Client: This site on a stress-response A/B barrel domain-containing protein mixes exposed hydrophobic side chains with acidic and polar ones. How does a minibinder cover the first kind while satisfying the rest?

The target is: MPVYHVALFKLKPDADPNRICLWQELAHAMVGKVPGLLDLQAGPPLDFTARLAKGFDMGVVVLLDYVESLATMFTHPSHDQVHELYQEVCEDGSTVGYDIEF

The starting binder is: NPGMSPKAQKQLFFRLFMAKLRQMAARIDRLSLDDLDELEALIELALTDPRFFKDYVVPPRDERRNRREIRRIRRILAAALRRRARAARAQ

Folding the sequences together gives this model.
């Protein structure tokens, strides 16, 4: 059963926009490198509905072929710099995750 | 093909998974709050999903050894969470 891995992030107030951009770019670049990672889309809330984002500044939706591929993604070497950038730009303890199997 | 077979690639990723868990456990008191949550989720997946070791093509003997090690890491995490909870109450 495929999985949507959904995460919402709060950015640090002083996070560097260039580092945020690199974070998104490297996250998307995991597609094709991580087995079972079928698609990844990341971005800020749309302006039109931003008030519904409840203070979250960034979101990601990852499509995985199976739930085990989540473990592969989190531990894959291509994820290491993505994680480092995440820790640099995001408030610790504020990330919400939501995984949907379908 | 001089490249790694799909089976060998899965086995490599399992070794990387175990290496990452060991690394996180060795640094348990230095992990961020979100890293602790991630570690707990990875441990939960590995110990409760019946497909986990088969999907990584882990031999049954290696599966038993690795389950024991993951349970040891779970105990390290539980102890660390208790220490952090105690420290938070003391403030």
């Amino acid at each position: 059963m495929p999985v949507y891995h959904v995460a919402l992030f709060k950015l640090k107030p002083d996070a560097d926009p260039n580092r945020i951009c690199l974070w998104q770019e490297l996250a998307h670049a995991m597609v094709g490198k991580v087995p079972g990672l079928l698609d990844l889309q990341a971005g800020p809330p749309l302006d039109f509905t931003a008030r519904l984002a409840k203070g979250f500044d960034m979101g990601v939706v990852v499509l995985l072929d199976y739930v085990e591929s989540l473990a592969t993604m989190f531990t894959h070497p291509s994820h290491d710099q993505v994680h480092e950038l995440y820790q640099e730009v995001c408030e610790d303890g504020s990330t919400v995750g939501y995984d949907i199997e379908f | 093909n001089p490249g790694m077979s799909p089976k060998a690639q899965k086995q490599l990723f399992f070794r990387l998974f175990m290496a990452k868990l060991r690394q996180m456990a060795a640094r348990i008191d230095r992990l961020s709050l979100d890293d602790l949550d991630e570690l707990e989720a990875l441990i939960e997946l590995a110990l409760t999903d019946p497909r986990f070791f088969k999907d990584y093509v882990v031999p049954p003997r290696d599966e038993r050894r690795n389950r024991r090690e993951i349970r040891r890491i779970r105990r390290i995490l539980a102890a660390a969470l208790r220490r952090r909870a105690r420290a938070a109450r003391a403030q």

Consultant: Swaps in the binder can probe that. Every structure and every change in binding here is a prediction, and none is a measurement. Each candidate is compared with the template, the best design so far.

Client: What does L33H+F52H do?

Consultant: Binder L33 lies against target D92 and G93, with a backbone hydrogen bond to D92, while F52 covers target A71. The candidate ranks lower and has no reliable pose. Histidine may be too polar at either site.

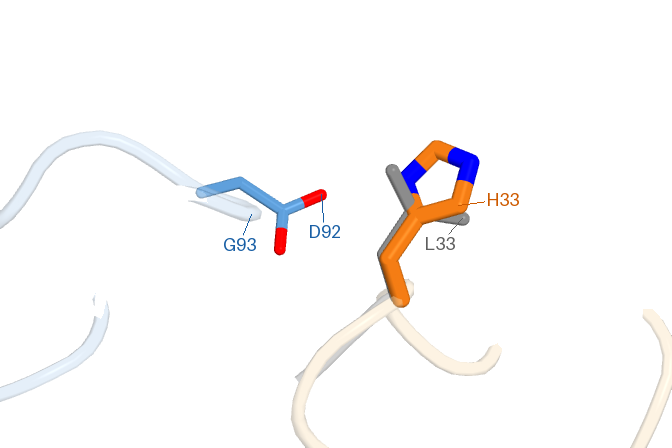
L33H is shown by target D92 and G93, with the old side chain gray, the new one orange and target residues blue. The close-ups each come from a single predicted structure, whose polar contacts are dashed; the text follows the consensus of the predictions, so the two can differ.

Client: And D35H+Y56N?

Consultant: Binder D35 hydrogen-bonds to target H83 and Q87, and Y56 to target T72 and the E68 backbone. The pair scores far below the template, with its placement uncertain. Disrupting either set of bonds could be responsible.

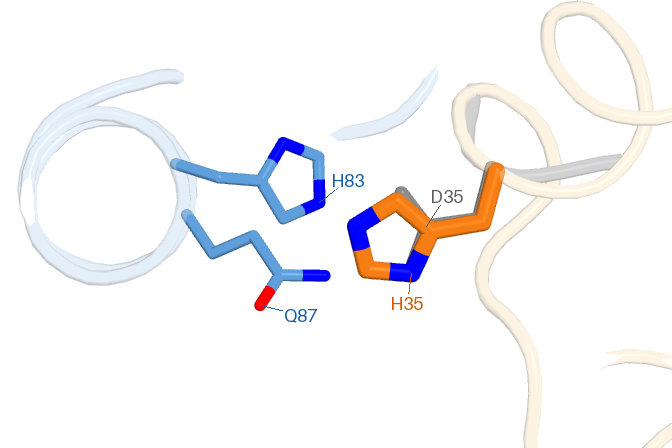
D35H is overlaid on the earlier pose beside target H83 and Q87.

Client: What about F17T, in the first helix?

Consultant: The ring rests on target A71 and T75. This swap is predicted to be very harmful. No dependable pose emerges, but threonine is probably too small to fill that space.

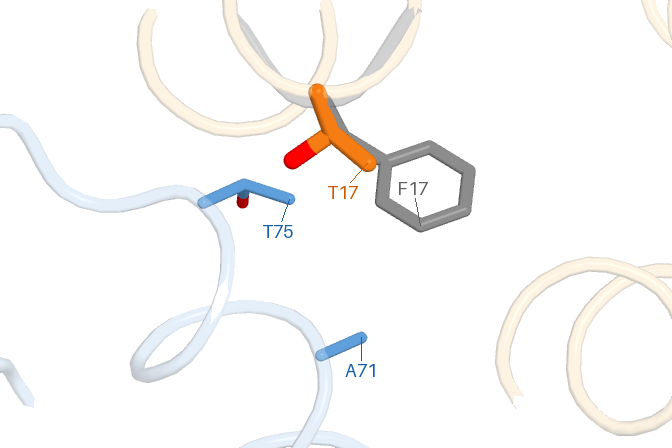
F17T is overlaid on the earlier pose near target A71 and T75.

Client: How does S32Y fare?

Consultant: This loop serine only grazes target Q87 and D92. Tyrosine ranks lower, and without a trustworthy pose the contacts cannot say why.

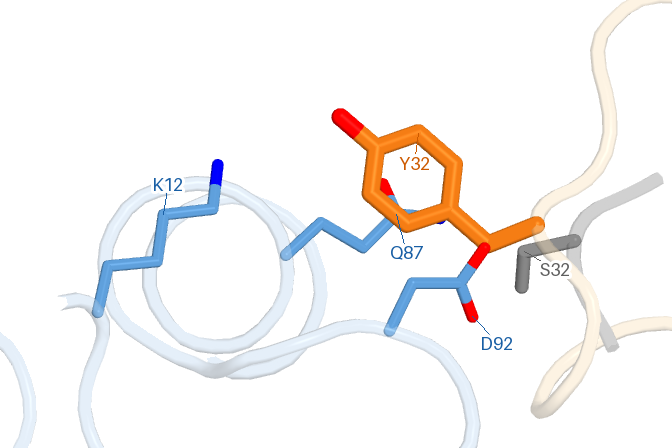
S32Y appears with target K12, Q87 and D92.

Client: And D34F, in the second helix?

Consultant: The aspartate hydrogen-bonds to target Y86 and the G93 backbone, and makes a backbone bond with target D92 despite their like charges. Phenylalanine ranks far lower, leaving the complex unresolved. Its side chain cannot supply those hydrogen bonds, which likely matters.

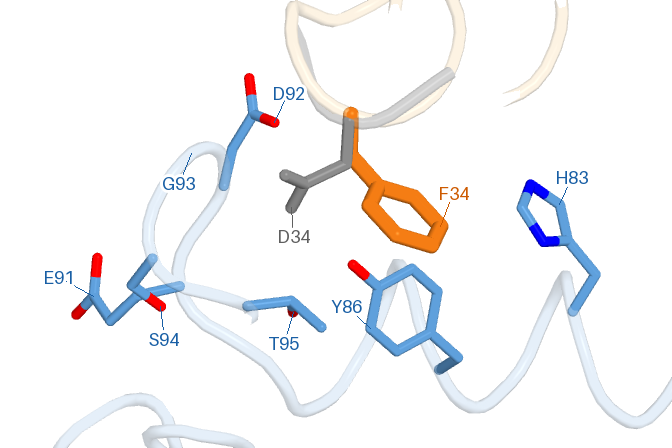
D34F is overlaid on the earlier pose among target Y86, D92 and G93.

Client: What if it comes as L33Q+D34F?

Consultant: Both original residues meet the target's D92 and G93 loop. The candidate scores below the template, again with no clear placement. Glutamine apparently does not make up for the missing aspartate.

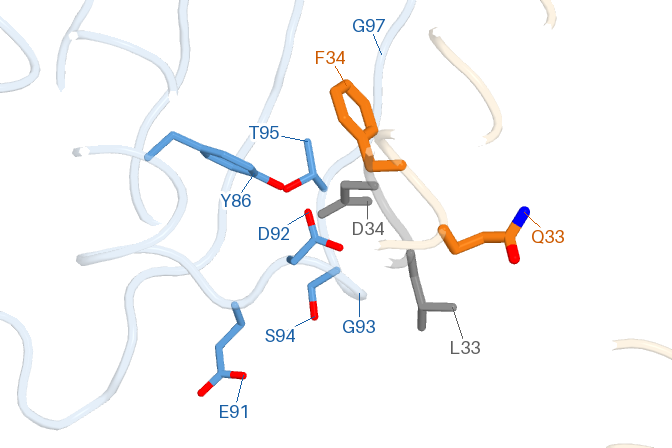
L33Q+D34F is shown with target Y86, D92 and G93.

Client: What happens with D55R, in the third helix?

Consultant: Binder D55 presses against target E68, acid beside acid. Arginine ranks far higher and enters the template. It forms a salt bridge with E68 and also contacts target Y66, so the gain plausibly combines relieved repulsion, attraction and added packing.

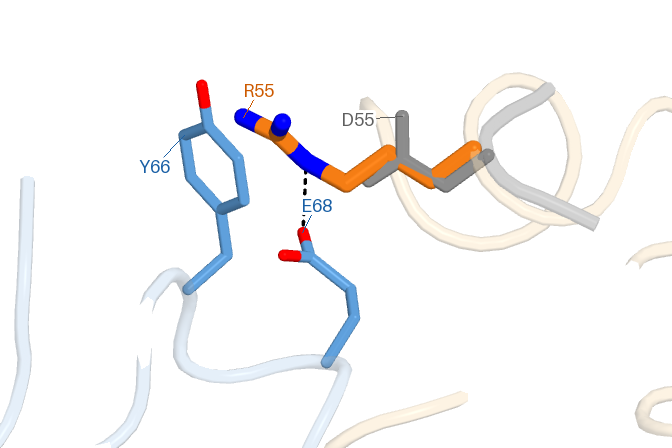
D55R appears beside target Y66 and E68.

Client: On that template, what about S32N+D34F?

Consultant: Binder S32 skims target Q87 and D92, and D34 bonds to target Y86 and the nearby loop. The pair is predicted to be very harmful and yields no reliable pose. D34F is the likelier cause, given its earlier result alone.

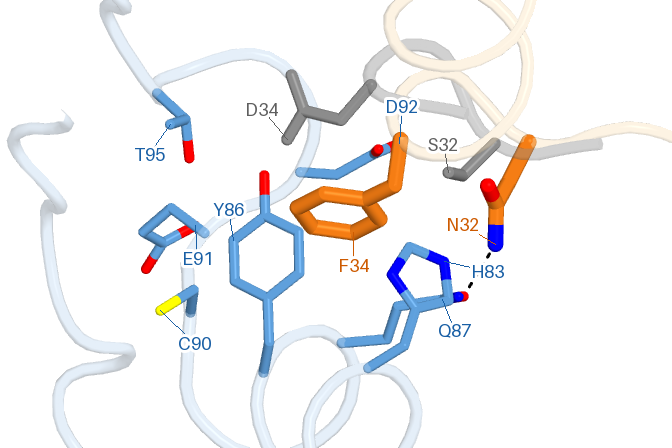
S32N+D34F is shown near target Y86, Q87 and D92.

Client: And K20E?

Consultant: The lysine lies on target T75 and forms a salt bridge with D80. Glutamate scores far below the template. Its position is uncertain, but it presumably turns attraction into repulsion.

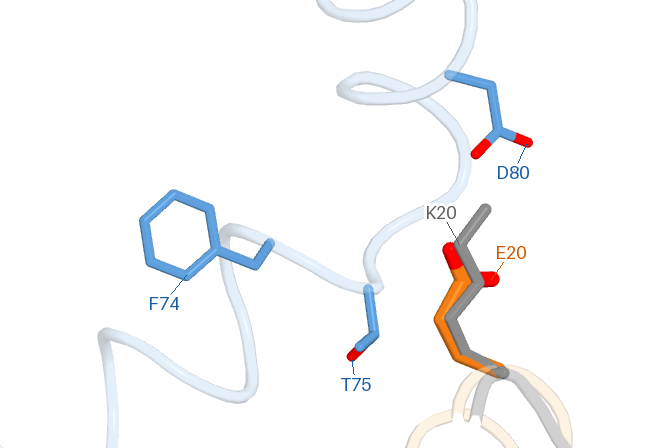
K20E is overlaid on the earlier pose by target T75 and D80.

Client: How about L33Y?

Consultant: Leucine touches target D92 and G93. Tyrosine ranks far lower. It keeps the D92 contacts but loses G93, and binder L16 leaves target P77. The larger ring may fit this loop poorly and shift the binder.

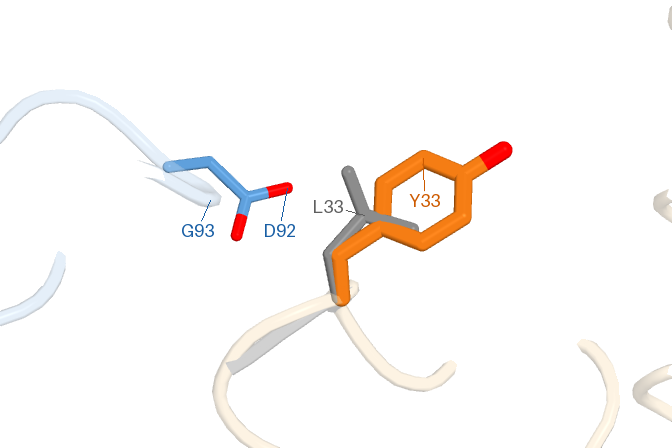
L33Y appears against target D92 and G93.

Client: What does D49N do?

Consultant: This loop aspartate also sits against target E68. The swap is predicted to be very helpful and joins the template. Asparagine hydrogen-bonds to E68, while binder F17 gains packing on target T75, and binder Y56 on E68. Removing the charge at nearly constant size probably relieves repulsion.

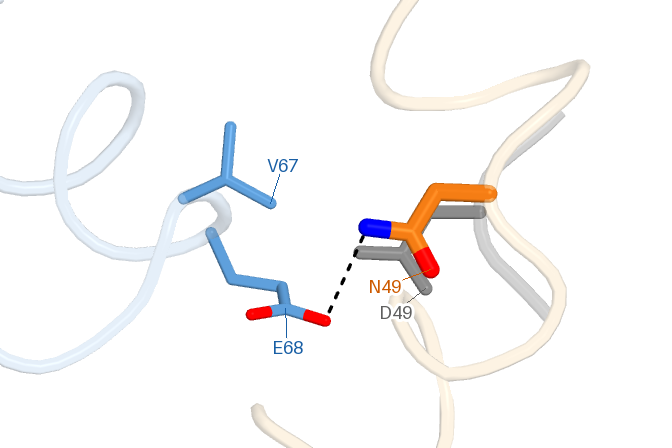
D49N is shown with target V67 and E68.

Client: And R55L?

Consultant: The arginine contacts target Y66 and pairs with E68. Leucine scores far below the template. It still touches E68, but the salt bridge and Y66 contact vanish, and binder F52 and Y56 lose their packing on E68. Those losses together likely explain the drop.

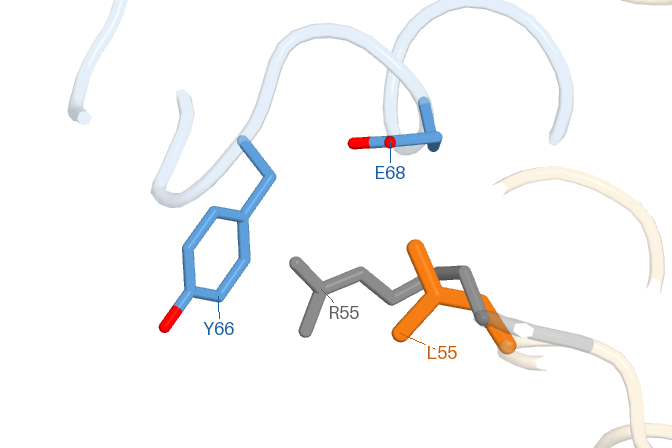
R55L appears beside target Y66 and E68.

Client: What about F52R?

Consultant: The ring now covers target E68 and A71. Arginine ranks far lower, with no dependable pose. Despite the nearby acid, this position seems to need hydrophobic packing.

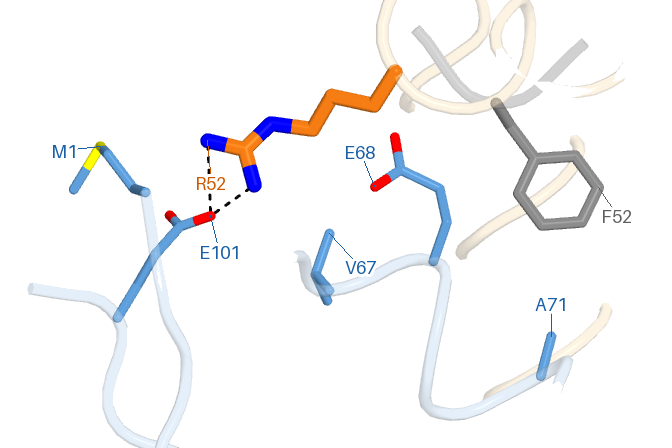
F52R is shown near target V67, E68 and A71.

Client: How does F13D+R55F fare?

Consultant: Binder F13 touches target P35, T72 and H76, while R55 engages target Y66 and E68. The candidate ranks higher, and both swaps enter the template. D13 keeps only T72, and F55 lies against Y66 and E68 without a salt bridge. Binder L16 regains target P77, though binder F17, D34 and N49 each lose some packing. A ring at 55 may work by reaching Y66, which leucine misses, but neither swap can be credited alone.

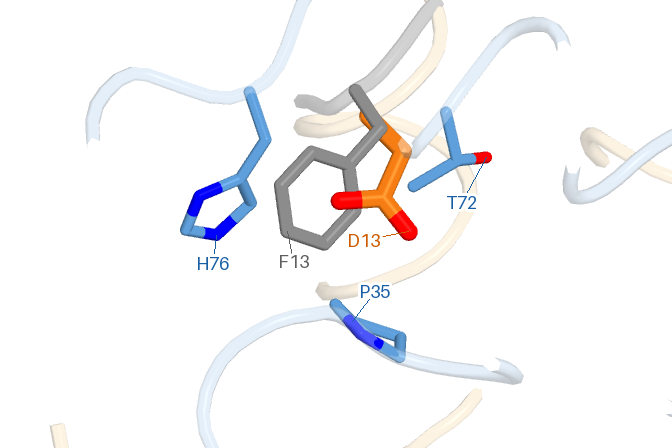
F13D appears with target P35, T72 and H76.

Client: And E38Q+N49V?

Consultant: Binder E38 rests on target F74, and N49 hydrogen-bonds to target E68. The pair ranks about level, so the template stays. Q38 keeps F74 and V49 touches target V67 and E68, while binder R51 loses its salt bridge to E68. New packing may offset the lost polar contacts.

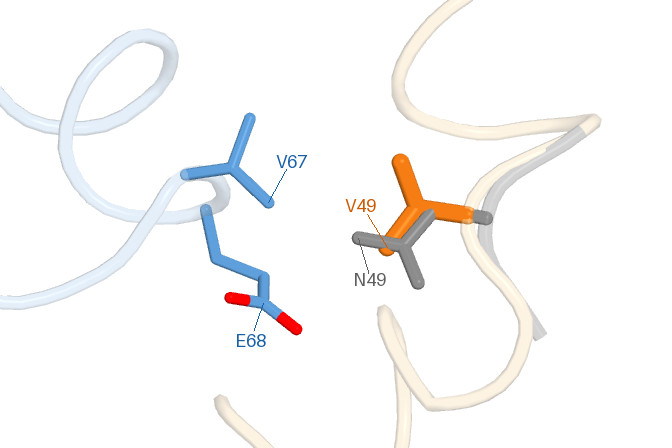
N49V is shown beside target V67 and E68.

Client: What about D34Y+L42Y?

Consultant: Binder D34 bonds to target Y86 and the G93 backbone, and L42 covers target A71 and F74. This candidate scores below the template. Y34 lies against target H83, Y86 and T95, and Y42 adds target L70. The extra packing perhaps fails to repay the lost aspartate hydrogen bonds, though either swap could contribute.

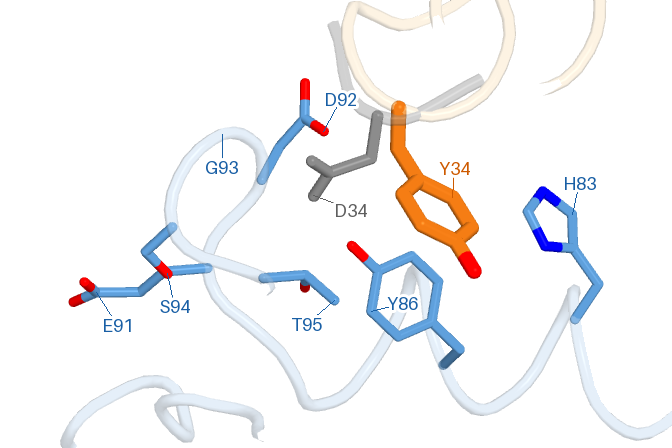
D34Y appears among target H83, Y86, G93 and T95.

Client: What does S32Q+Y56F do?

Consultant: Binder S32 hardly reaches target Q87 and D92, while Y56 hydrogen-bonds to target T72 and the E68 backbone. The pair is predicted to be harmless but no gain, and is not kept. Q32 settles against Q87 and D92, and F56 retains only packing on E68. Either the hydroxyl is dispensable or glutamine compensates.

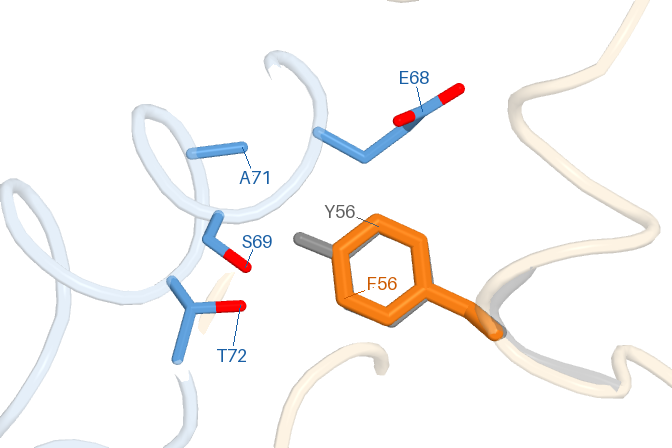
Y56F is shown with target E68 and T72.

Client: And S32R+L33H?

Consultant: The serine brushes target Q87 and D92, and the leucine meets D92 and G93. The candidate scores level with the template, which stands. R32 forms a salt bridge with D92 and hydrogen bonds to the target backbone, and H33 hydrogen-bonds to D92. Repulsion between R32 and target K12, or the cost of taking polar groups out of water, may cancel those gains.

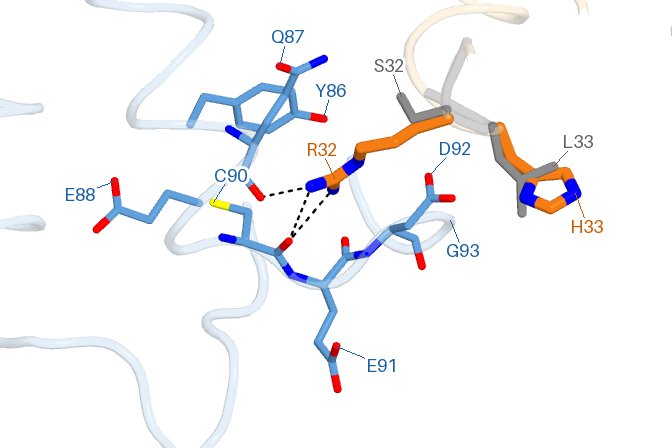
S32R+L33H appears near target Q87, C90, E91 and D92.

Client: How about F17N+D35L?

Consultant: Binder F17 covers target A71, and D35 bonds to target H83 and Q87. The pair ranks lower. N17 keeps A71 and hydrogen-bonds to target T75, while L35 merely touches H83. Losing the ring, the aspartate's bonds or both could account for it.

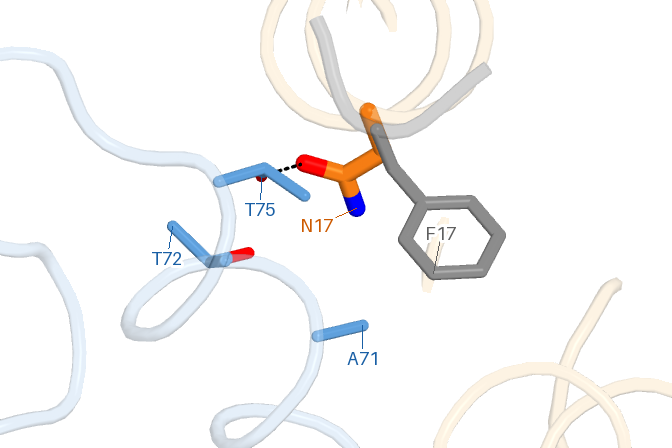
F17N is shown by target A71, T72 and T75.

Client: Which design is best overall?

Consultant: The one carrying F13D+D49N+D55F, with position 55 reached by way of arginine. It ranks far higher than the start, and its interface is modelled with confidence.

Its sequence is: NPGMSPKAQKQLDFRLFMAKLRQMAARIDRLSLDDLDELEALIELALTNPRFFKFYVVPPRDERRNRREIRRIRRILAAALRRRARAARAQ

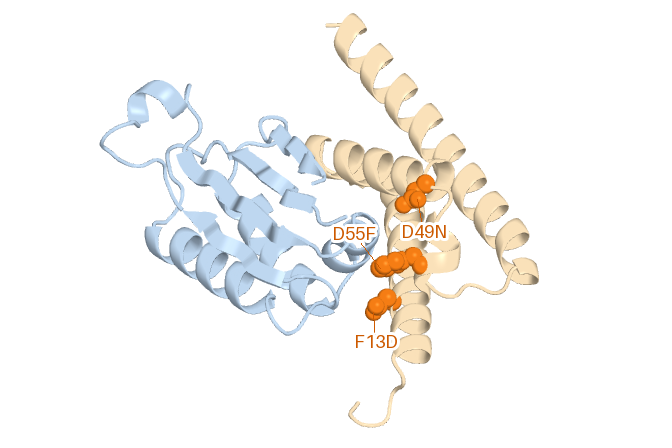
The whole final complex shows the target in pale blue and the binder in pale orange, with side chains changed from the start as orange spheres.

Client: So what does this target want from a binder?

Consultant: Most clearly, the predictions favor removing acids beside target E68. Binder position 49 suits neutral asparagine, and valine is tolerated alongside E38Q. Position 55 suits a side chain that also reaches target Y66: arginine, or phenylalanine in company with F13D.

They also favor keeping the binder's F17 and F52 rings over target A71, its K20 opposite target D80, and its L33 and D34 at the target's D92 and G93 loop. Binder D35 seems worth keeping for its hydrogen bonds, though that evidence comes only from paired swaps.

They disfavor an acid at binder position 20, aromatic rings at 34, tyrosine at 32 or 33, threonine at 17, arginine at 52 and leucine at 55. Adding contacts does not by itself improve predicted binding.